# Minibinder variants against a Bacteroidales DUF4248 protein

The target was a DUF4248 domain-containing protein from Bacteroidales. Its binding site combined the N-terminal segment with a later loop and its flanking helices, mixing hydrophobic side chains, basic residues and exposed backbone.

Target sequence: MKLKATYTRRILAMMYFPDCEPANAVRRLTSEIKRCVELYELLTAKGRNFDRKQILTIREVKLIEEFLGEPACSIEDVL

Starting 73-residue minibinder: SEEEFERDLEEAVNALEDLVEQFPEATPEEYRAAAERIIKVWEEDNKSPEHQERARARILEVLEKLLRLKANQ

A model of the two together, with the target as the first chain:
Amino acid sequence: MKLKATYTRRILAMMYFPDCEPANAVRRLTSEIKRCVELYELLTAKGRNFDRKQILTIREVKLIEEFLGEPACSIEDVL
Amino acid sequence: SEEEFERDLEEAVNALEDLVEQFPEATPEEYRAAAERIIKVWEEDNKSPEHQERARARILEVLEKLLRLKANQ
Repeated sequence: MKLKATYTRRILAMMYFPDCEPANAVRRLTSEIKRCVELYELLTAKGRNFDRKQILTIREVKLIEEFLGEPACSIEDVL
Repeated sequence: SEEEFERDLEEAVNALEDLVEQFPEATPEEYRAAAERIIKVWEEDNKSPEHQERARARILEVLEKLLRLKANQ
């Protein structure tokens, strides 16, 4: 994860599914996160509202990468 | 709505706070650039000039507080 980048749900989704239309990539990423029950529980722990977040923290991005693996491309490829 | 605005603004503030925590060795210039990127992303989804002005002021206020805390360490 990079200091010089701001990761949004849309950007991260496009990094994982670069061949999808952006809206479809977002839906697919959201689905994959929810299928991974432990990941979703960590993201929503302490009443955190992950479901509608658009600007993600570095902590959240690191957790997603830990469970879903390395994205298909880098943020520079999306921007 | 004001509730959505405050929730979305807290998202952006939390992202800035977390970024400073995750990159403690970054320079003040790097933190300021990160805050500006967060503001820009936030503004792309929020078209109200009044909300944009309030969000920018709040995020920059948080940045200055974080910079002061870092300077005192």

All structures were computer-generated, and all effects on binding were predicted from them rather than measured.

## 1. E11→V + D18→L

In the model, E11→V + D18→L rendered the binder far less sticky toward the target. On binder helix 1, E11 had hydrogen-bonded to the backbone of target Q54 and I55, and D18 to that of I58 and R59. The variant had no reliable placement, and neither mutation could be blamed individually.

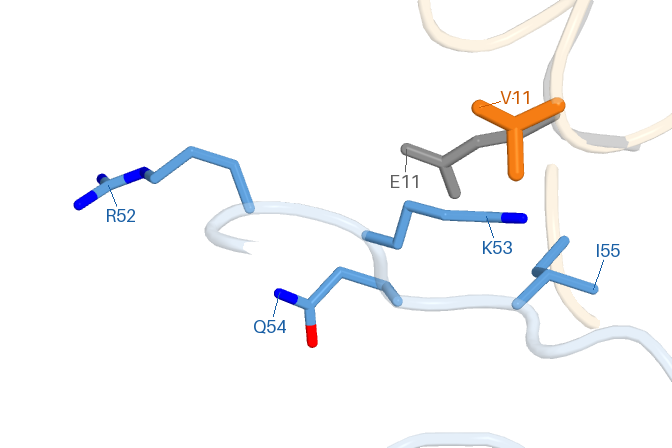
E11→V overlaid on the earlier pose, with the old side chain gray, the new one orange and target R52, K53, Q54 and I55 blue. The close-ups each come from a single predicted structure, whose polar contacts are dashed; the description keeps to bonds found in a majority of the models.

## 2. R37→Y

Predicted binding, given R37→Y, dropped sharply. R37, on binder helix 2, had hydrogen-bonded to the backbone of target L3 and K4. A rigid tyrosine ring probably could not reproduce those bonds, and no convincing complex emerged.

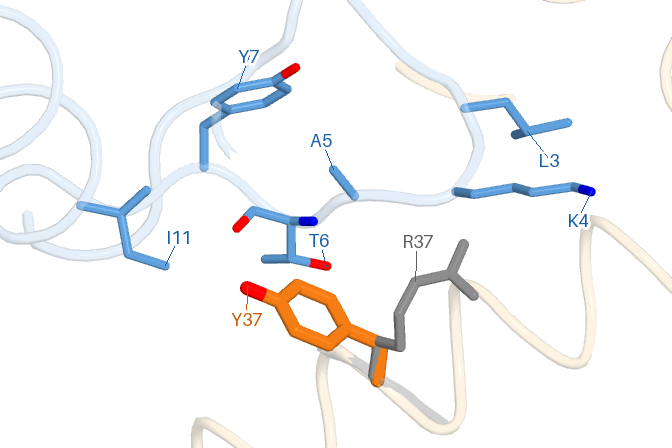
R37→Y overlaid on the earlier pose, near target L3, K4, A5 and T6.

## 3. F23→E

The computed outcome of F23→E was a greatly destabilized complex. From a binder loop, F23 had rested against target K2, L3 and I58. Glutamate likely suited this largely hydrophobic patch poorly, and the binder's position became uncertain.

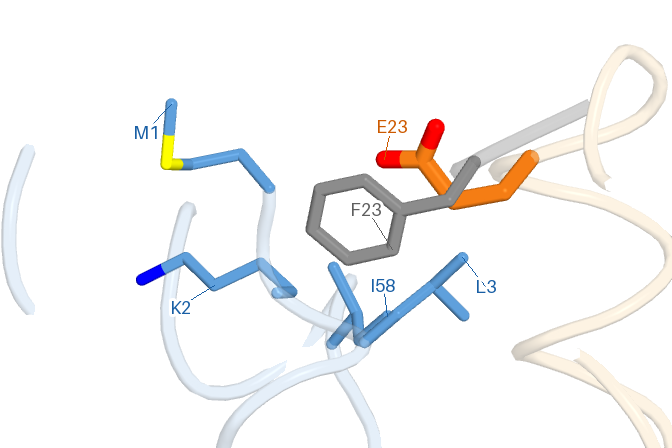
F23→E with target M1, K2, L3 and I58.

## 4. R37→T

Benchmarked against the running best, still the starting design, R37→T ranked far lower for predicted binding. No dependable pose was found. Threonine was presumably too short to reach the target backbone that arginine had held.

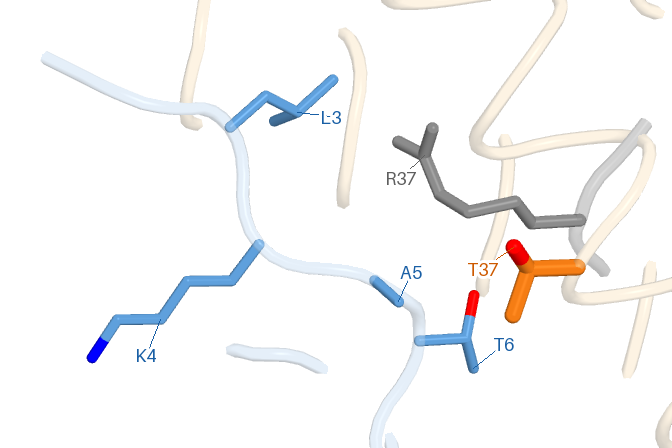
R37→T with target L3, K4, A5 and T6.

## 5. A34→F

A34→F made the modelled binder less sticky. This helix 2 alanine had no steady target contact, whereas phenylalanine reached target I58. Binder Q22 gained target R59, but binder F23 and V41 lost target K2 and T6, respectively, suggesting that the added bulk disturbed the surrounding fit.

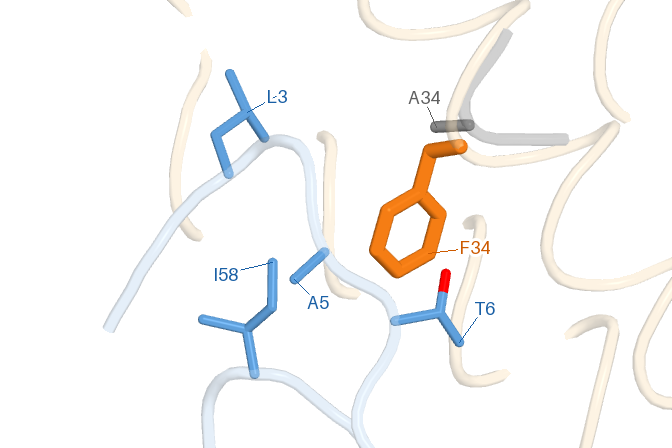
A34→F with target L3, A5, T6 and I58.

## 6. R7→E

With R7→E, predicted binding rose. The helix 1 arginine had made no lasting target contact, while glutamate formed salt bridges with target R48 and R52. Binder D8 joined in bridging both, and binder E4 met R52, although binder V41 lost target T6. Reversing the charge probably turned repulsion into attraction. This variant became the running best.

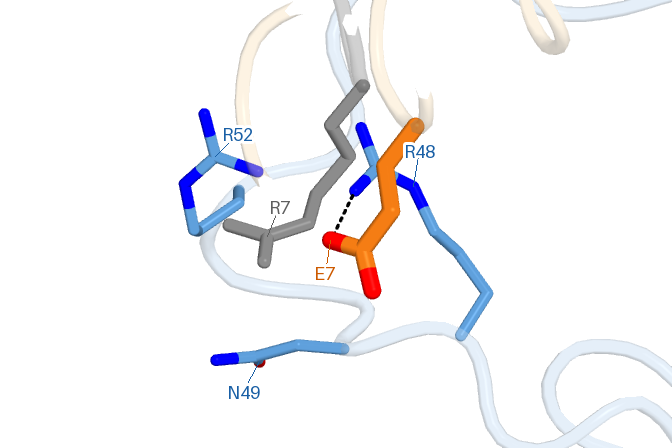
R7→E with target R48, N49 and R52.

## 7. E11→L

E11→L strongly destabilized the modelled complex. In the running best, binder E11 had formed salt bridges with target R48 and K53 and bonded to the Q54 backbone. Leucine merely lay against target R48, R52 and K53, and binder E7 and D8 lost their bridges to R48. The missing charge was the likely cause.

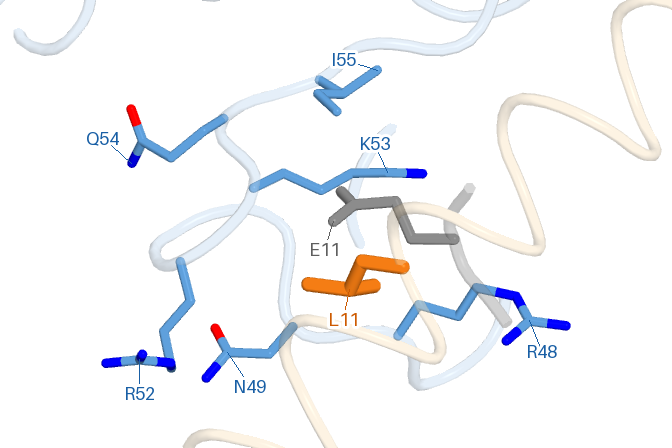
E11→L with target R48, R52, K53, Q54 and I55.

## 8. E30→V

Against the running best, E30→V ranked far lower for predicted binding. E30, on binder helix 2, had leaned on target L3, and the valine variant could not be placed reliably. Shorter reach or lost charge may have mattered.

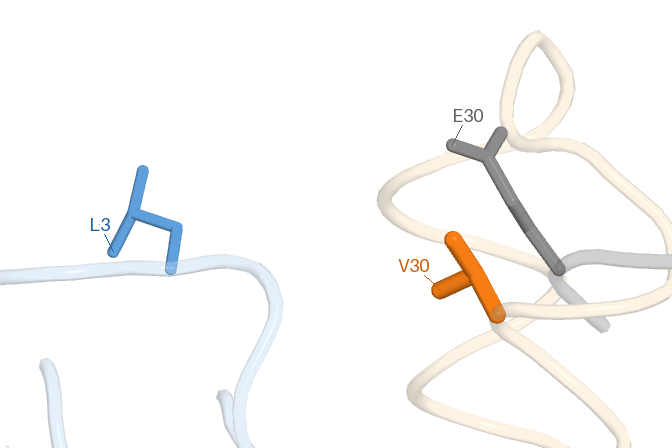
E30→V with target L3.

## 9. D18→I

D18→I was predicted to leave the binder much less sticky. Aspartate had touched target T57 and bonded to the backbone of I58 and R59, at the start of a helix, where exposed amides often welcome a carboxylate. Isoleucine's side chain cannot accept hydrogen bonds, which may explain why no trustworthy pose remained.

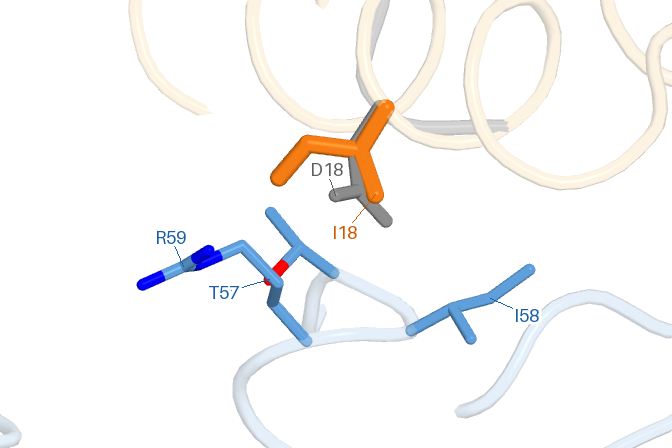
D18→I overlaid on the earlier pose, near target T57, I58 and R59.

## 10. E30→F

Computed binding, given E30→F, fell steeply. Phenylalanine contacted target K4 instead of L3. Binder L19 also lost L3, binder R37 lost its bond to the L3 backbone, and binder F23 lost target K2. The ring apparently unsettled the grip on the target's N-terminal segment.

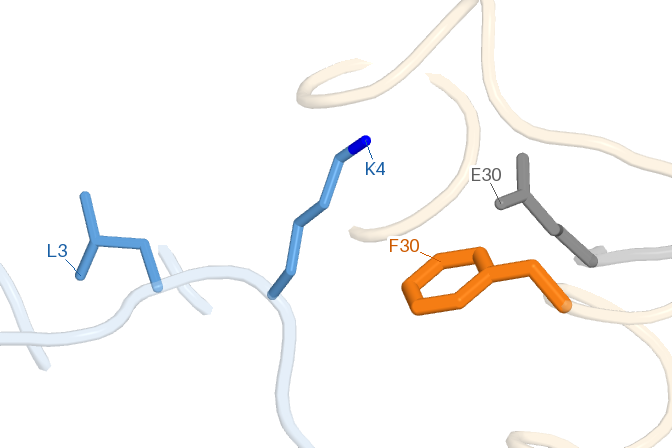
E30→F with target L3 and K4.

## 11. D8→W + D18→H

The predicted outcome of D8→W + D18→H was a much less stable complex. The mutations removed the binder carboxylates that had bridged target R48 and R52 and held the backbone of target I58 and R59. No clear binding mode survived, and either loss could have been responsible.

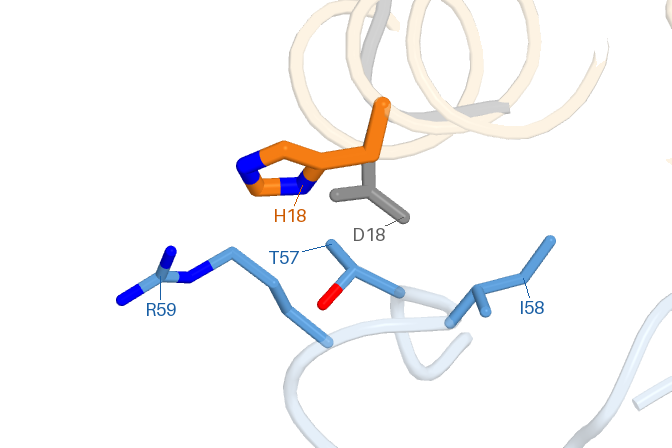
D18→H overlaid on the earlier pose, near target T57, I58 and R59.

## 12. R37→E

Compared with the running best, R37→E ranked lower for predicted binding. Glutamate touched target T6 but lacked arginine's bonds to the L3 and K4 backbone, and binder D45 lost target Q54. New contacts, including a salt bridge from binder E4 to target R52, apparently did not compensate.

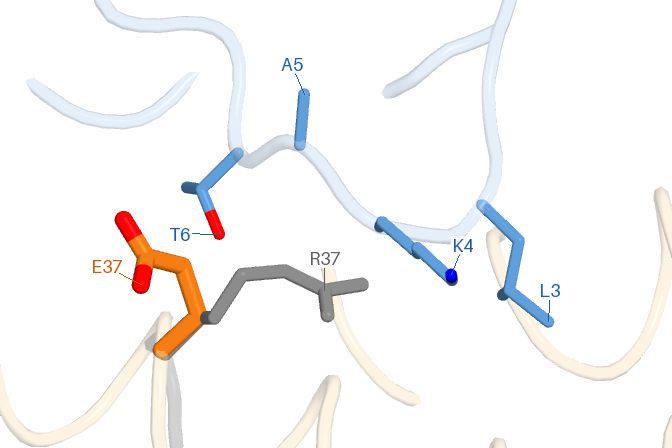
R37→E with target L3, K4, A5 and T6.

## 13. E3→K + D45→N

Together, E3→K + D45→N rendered the modelled binder stickier. Binder position 3, on helix 1, had no steady target contact before or after. On helix 2, N45 stayed against target Q54 without aspartate's hydrogen bond. Binder E4 gained a salt bridge to target R52, and binder V41 regained target T6. Neither mutation was tested alone, and both entered the running best alongside R7→E.

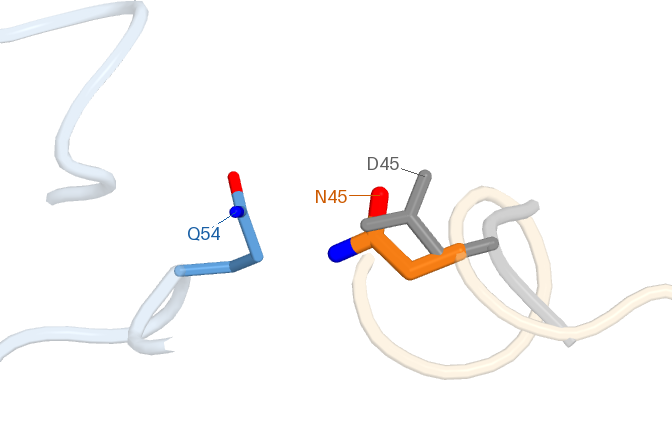
D45→N with target Q54.

## 14. R37→E

Predicted binding dropped when R37→E was made in the new running best. Glutamate only grazed target K4 and T6, so the lost backbone bonds were again the probable cost. The contacts did not explain why glutamate was less damaging than tyrosine or threonine.

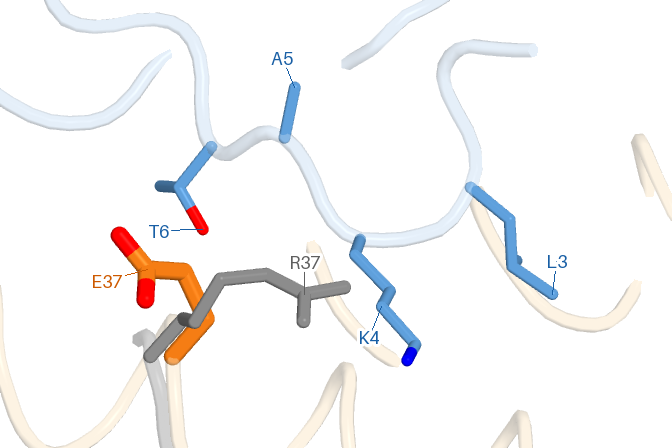
R37→E beside target L3, K4, A5 and T6.

## 15. E7→I + E11→I

E7→I + E11→I severely destabilized the computed complex. Both isoleucines contacted target R52, and binder I11 also met target K53 and I55. However, the glutamates' salt bridges vanished, as did that between binder D8 and target R48. Hydrophobic contact seemed a poor substitute for charge pairing here.

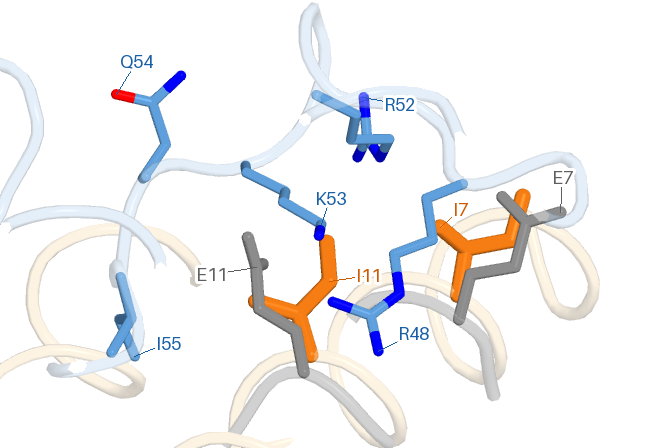
E7→I + E11→I with target R48, R52, K53, Q54 and I55.

## 16. D18→F + V41→Q

The D18→F + V41→Q variant ranked far below the running best for predicted binding. It removed the aspartate that bonded to target backbone and put a polar group where V41, on binder helix 2, had met target T6, T8 and I55. Its pose was unresolved, and the mutations' effects could not be separated.

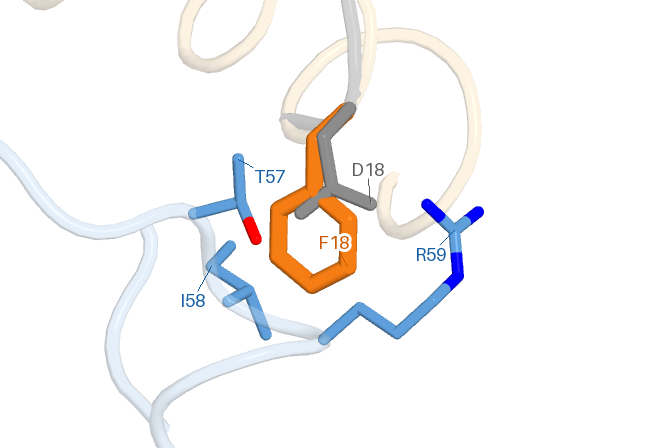
D18→F overlaid on the earlier pose, near target T57, I58 and R59.

## 17. A15→R + V41→S

A15→R + V41→S left the binder far less sticky in the prediction. A15, on binder helix 1, had just brushed target I55, L56 and T57. Arginine may have crowded that loop, and serine may have given up valine's hydrophobic contacts, but there was no reliable structure to confirm either.

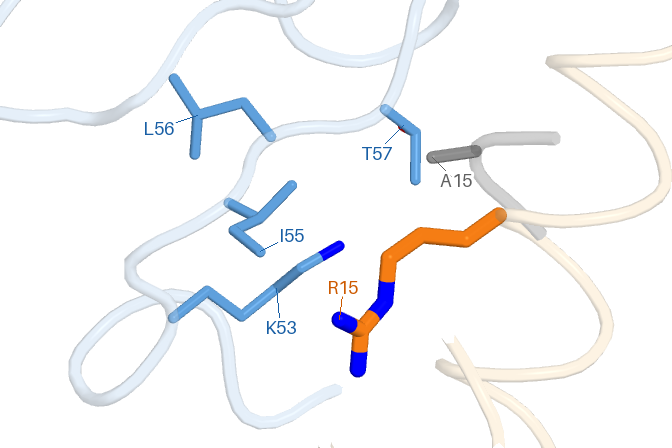
A15→R with target K53, I55, L56 and T57.

## 18. E11→D

Given E11→D, modelled binding rose. Aspartate kept the salt bridges to target R48 and K53 while giving up glutamate's packing and its bonds to the target Q54 and I55 backbone. This suggested that charge mattered most here, though the contacts did not explain the gain. The mutation joined the running best.

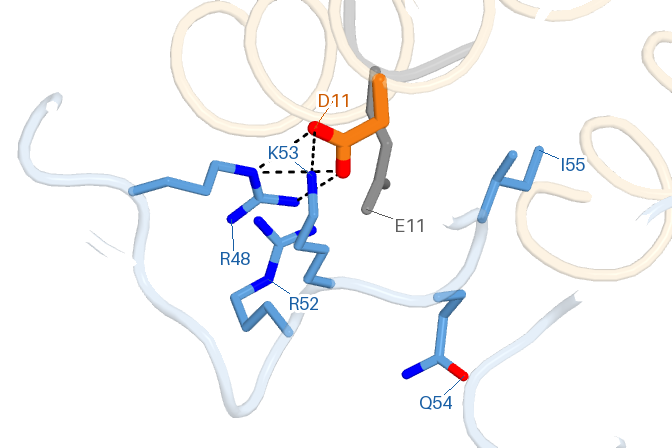
E11→D with target R48, R52, K53, Q54 and I55.

## 19. A15→T

The predicted outcome of A15→T was a greatly destabilized complex. Where alanine had skimmed the target loop, threonine pressed against I55. Binder D18 shifted its packing from target T57 to I58, and binder F23 lost I58. Even modest extra bulk appeared to displace neighbouring contacts.

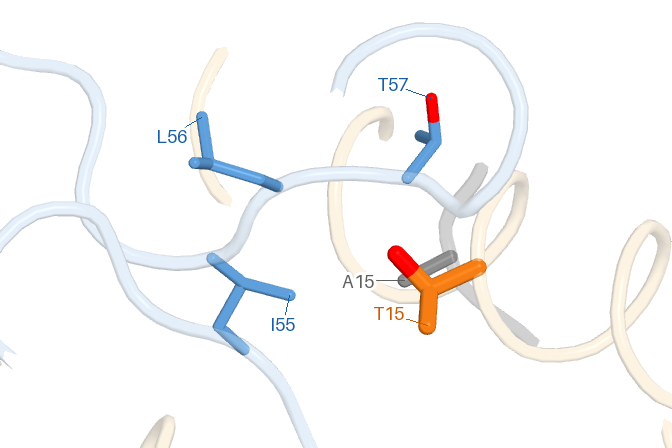
A15→T with target I55, L56 and T57.

## The best design and what the target wants

The overall best carried E3→K + R7→E + E11→D + D45→N. It ranked far above the start for predicted binding, with a confidently modelled interface.

Final sequence: SEKEFEEDLEDAVNALEDLVEQFPEATPEEYRAAAERIIKVWEENNKSPEHQERARARILEVLEKLLRLKANQ

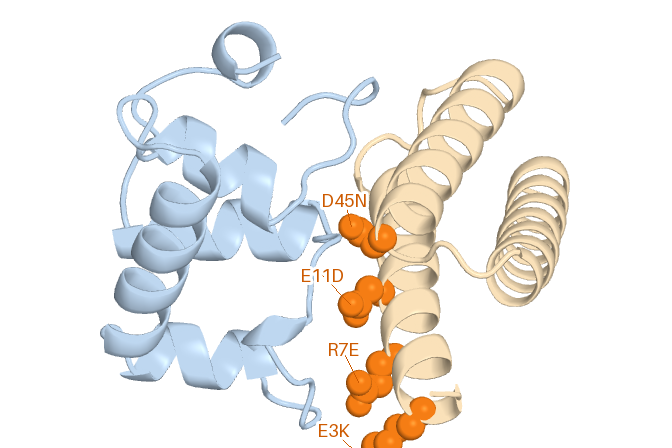
The final complex, with the target pale blue, the binder pale orange and the side chains that differ from the start as orange spheres.

The predictions favored an acidic face on binder helix 1, with E4, E7, D8 and D11 opposite target R48, R52 and K53. At binder position 11, aspartate outranked glutamate. They also favored side chains that hydrogen-bonded to exposed backbone: binder D18 at target I58 and R59, and binder R37 at target L3 and K4.

Hydrophobic packing came from binder L19 and F23 against target L3 and I58, and from binder V41 and W42 against target I55. Binder Q22 bonded to target K62, and binder N45 lay against target Q54. Of these binder positions, only F23 was tested alone. The predictions also preferred to keep glutamate at binder position 30 and small alanines at 15 and 34.

The changes to avoid, by these predictions, were hydrophobic replacements for interface acids, a negative charge in place of binder F23, substitutions at binder D18 or R37, and extra bulk where those alanines sat.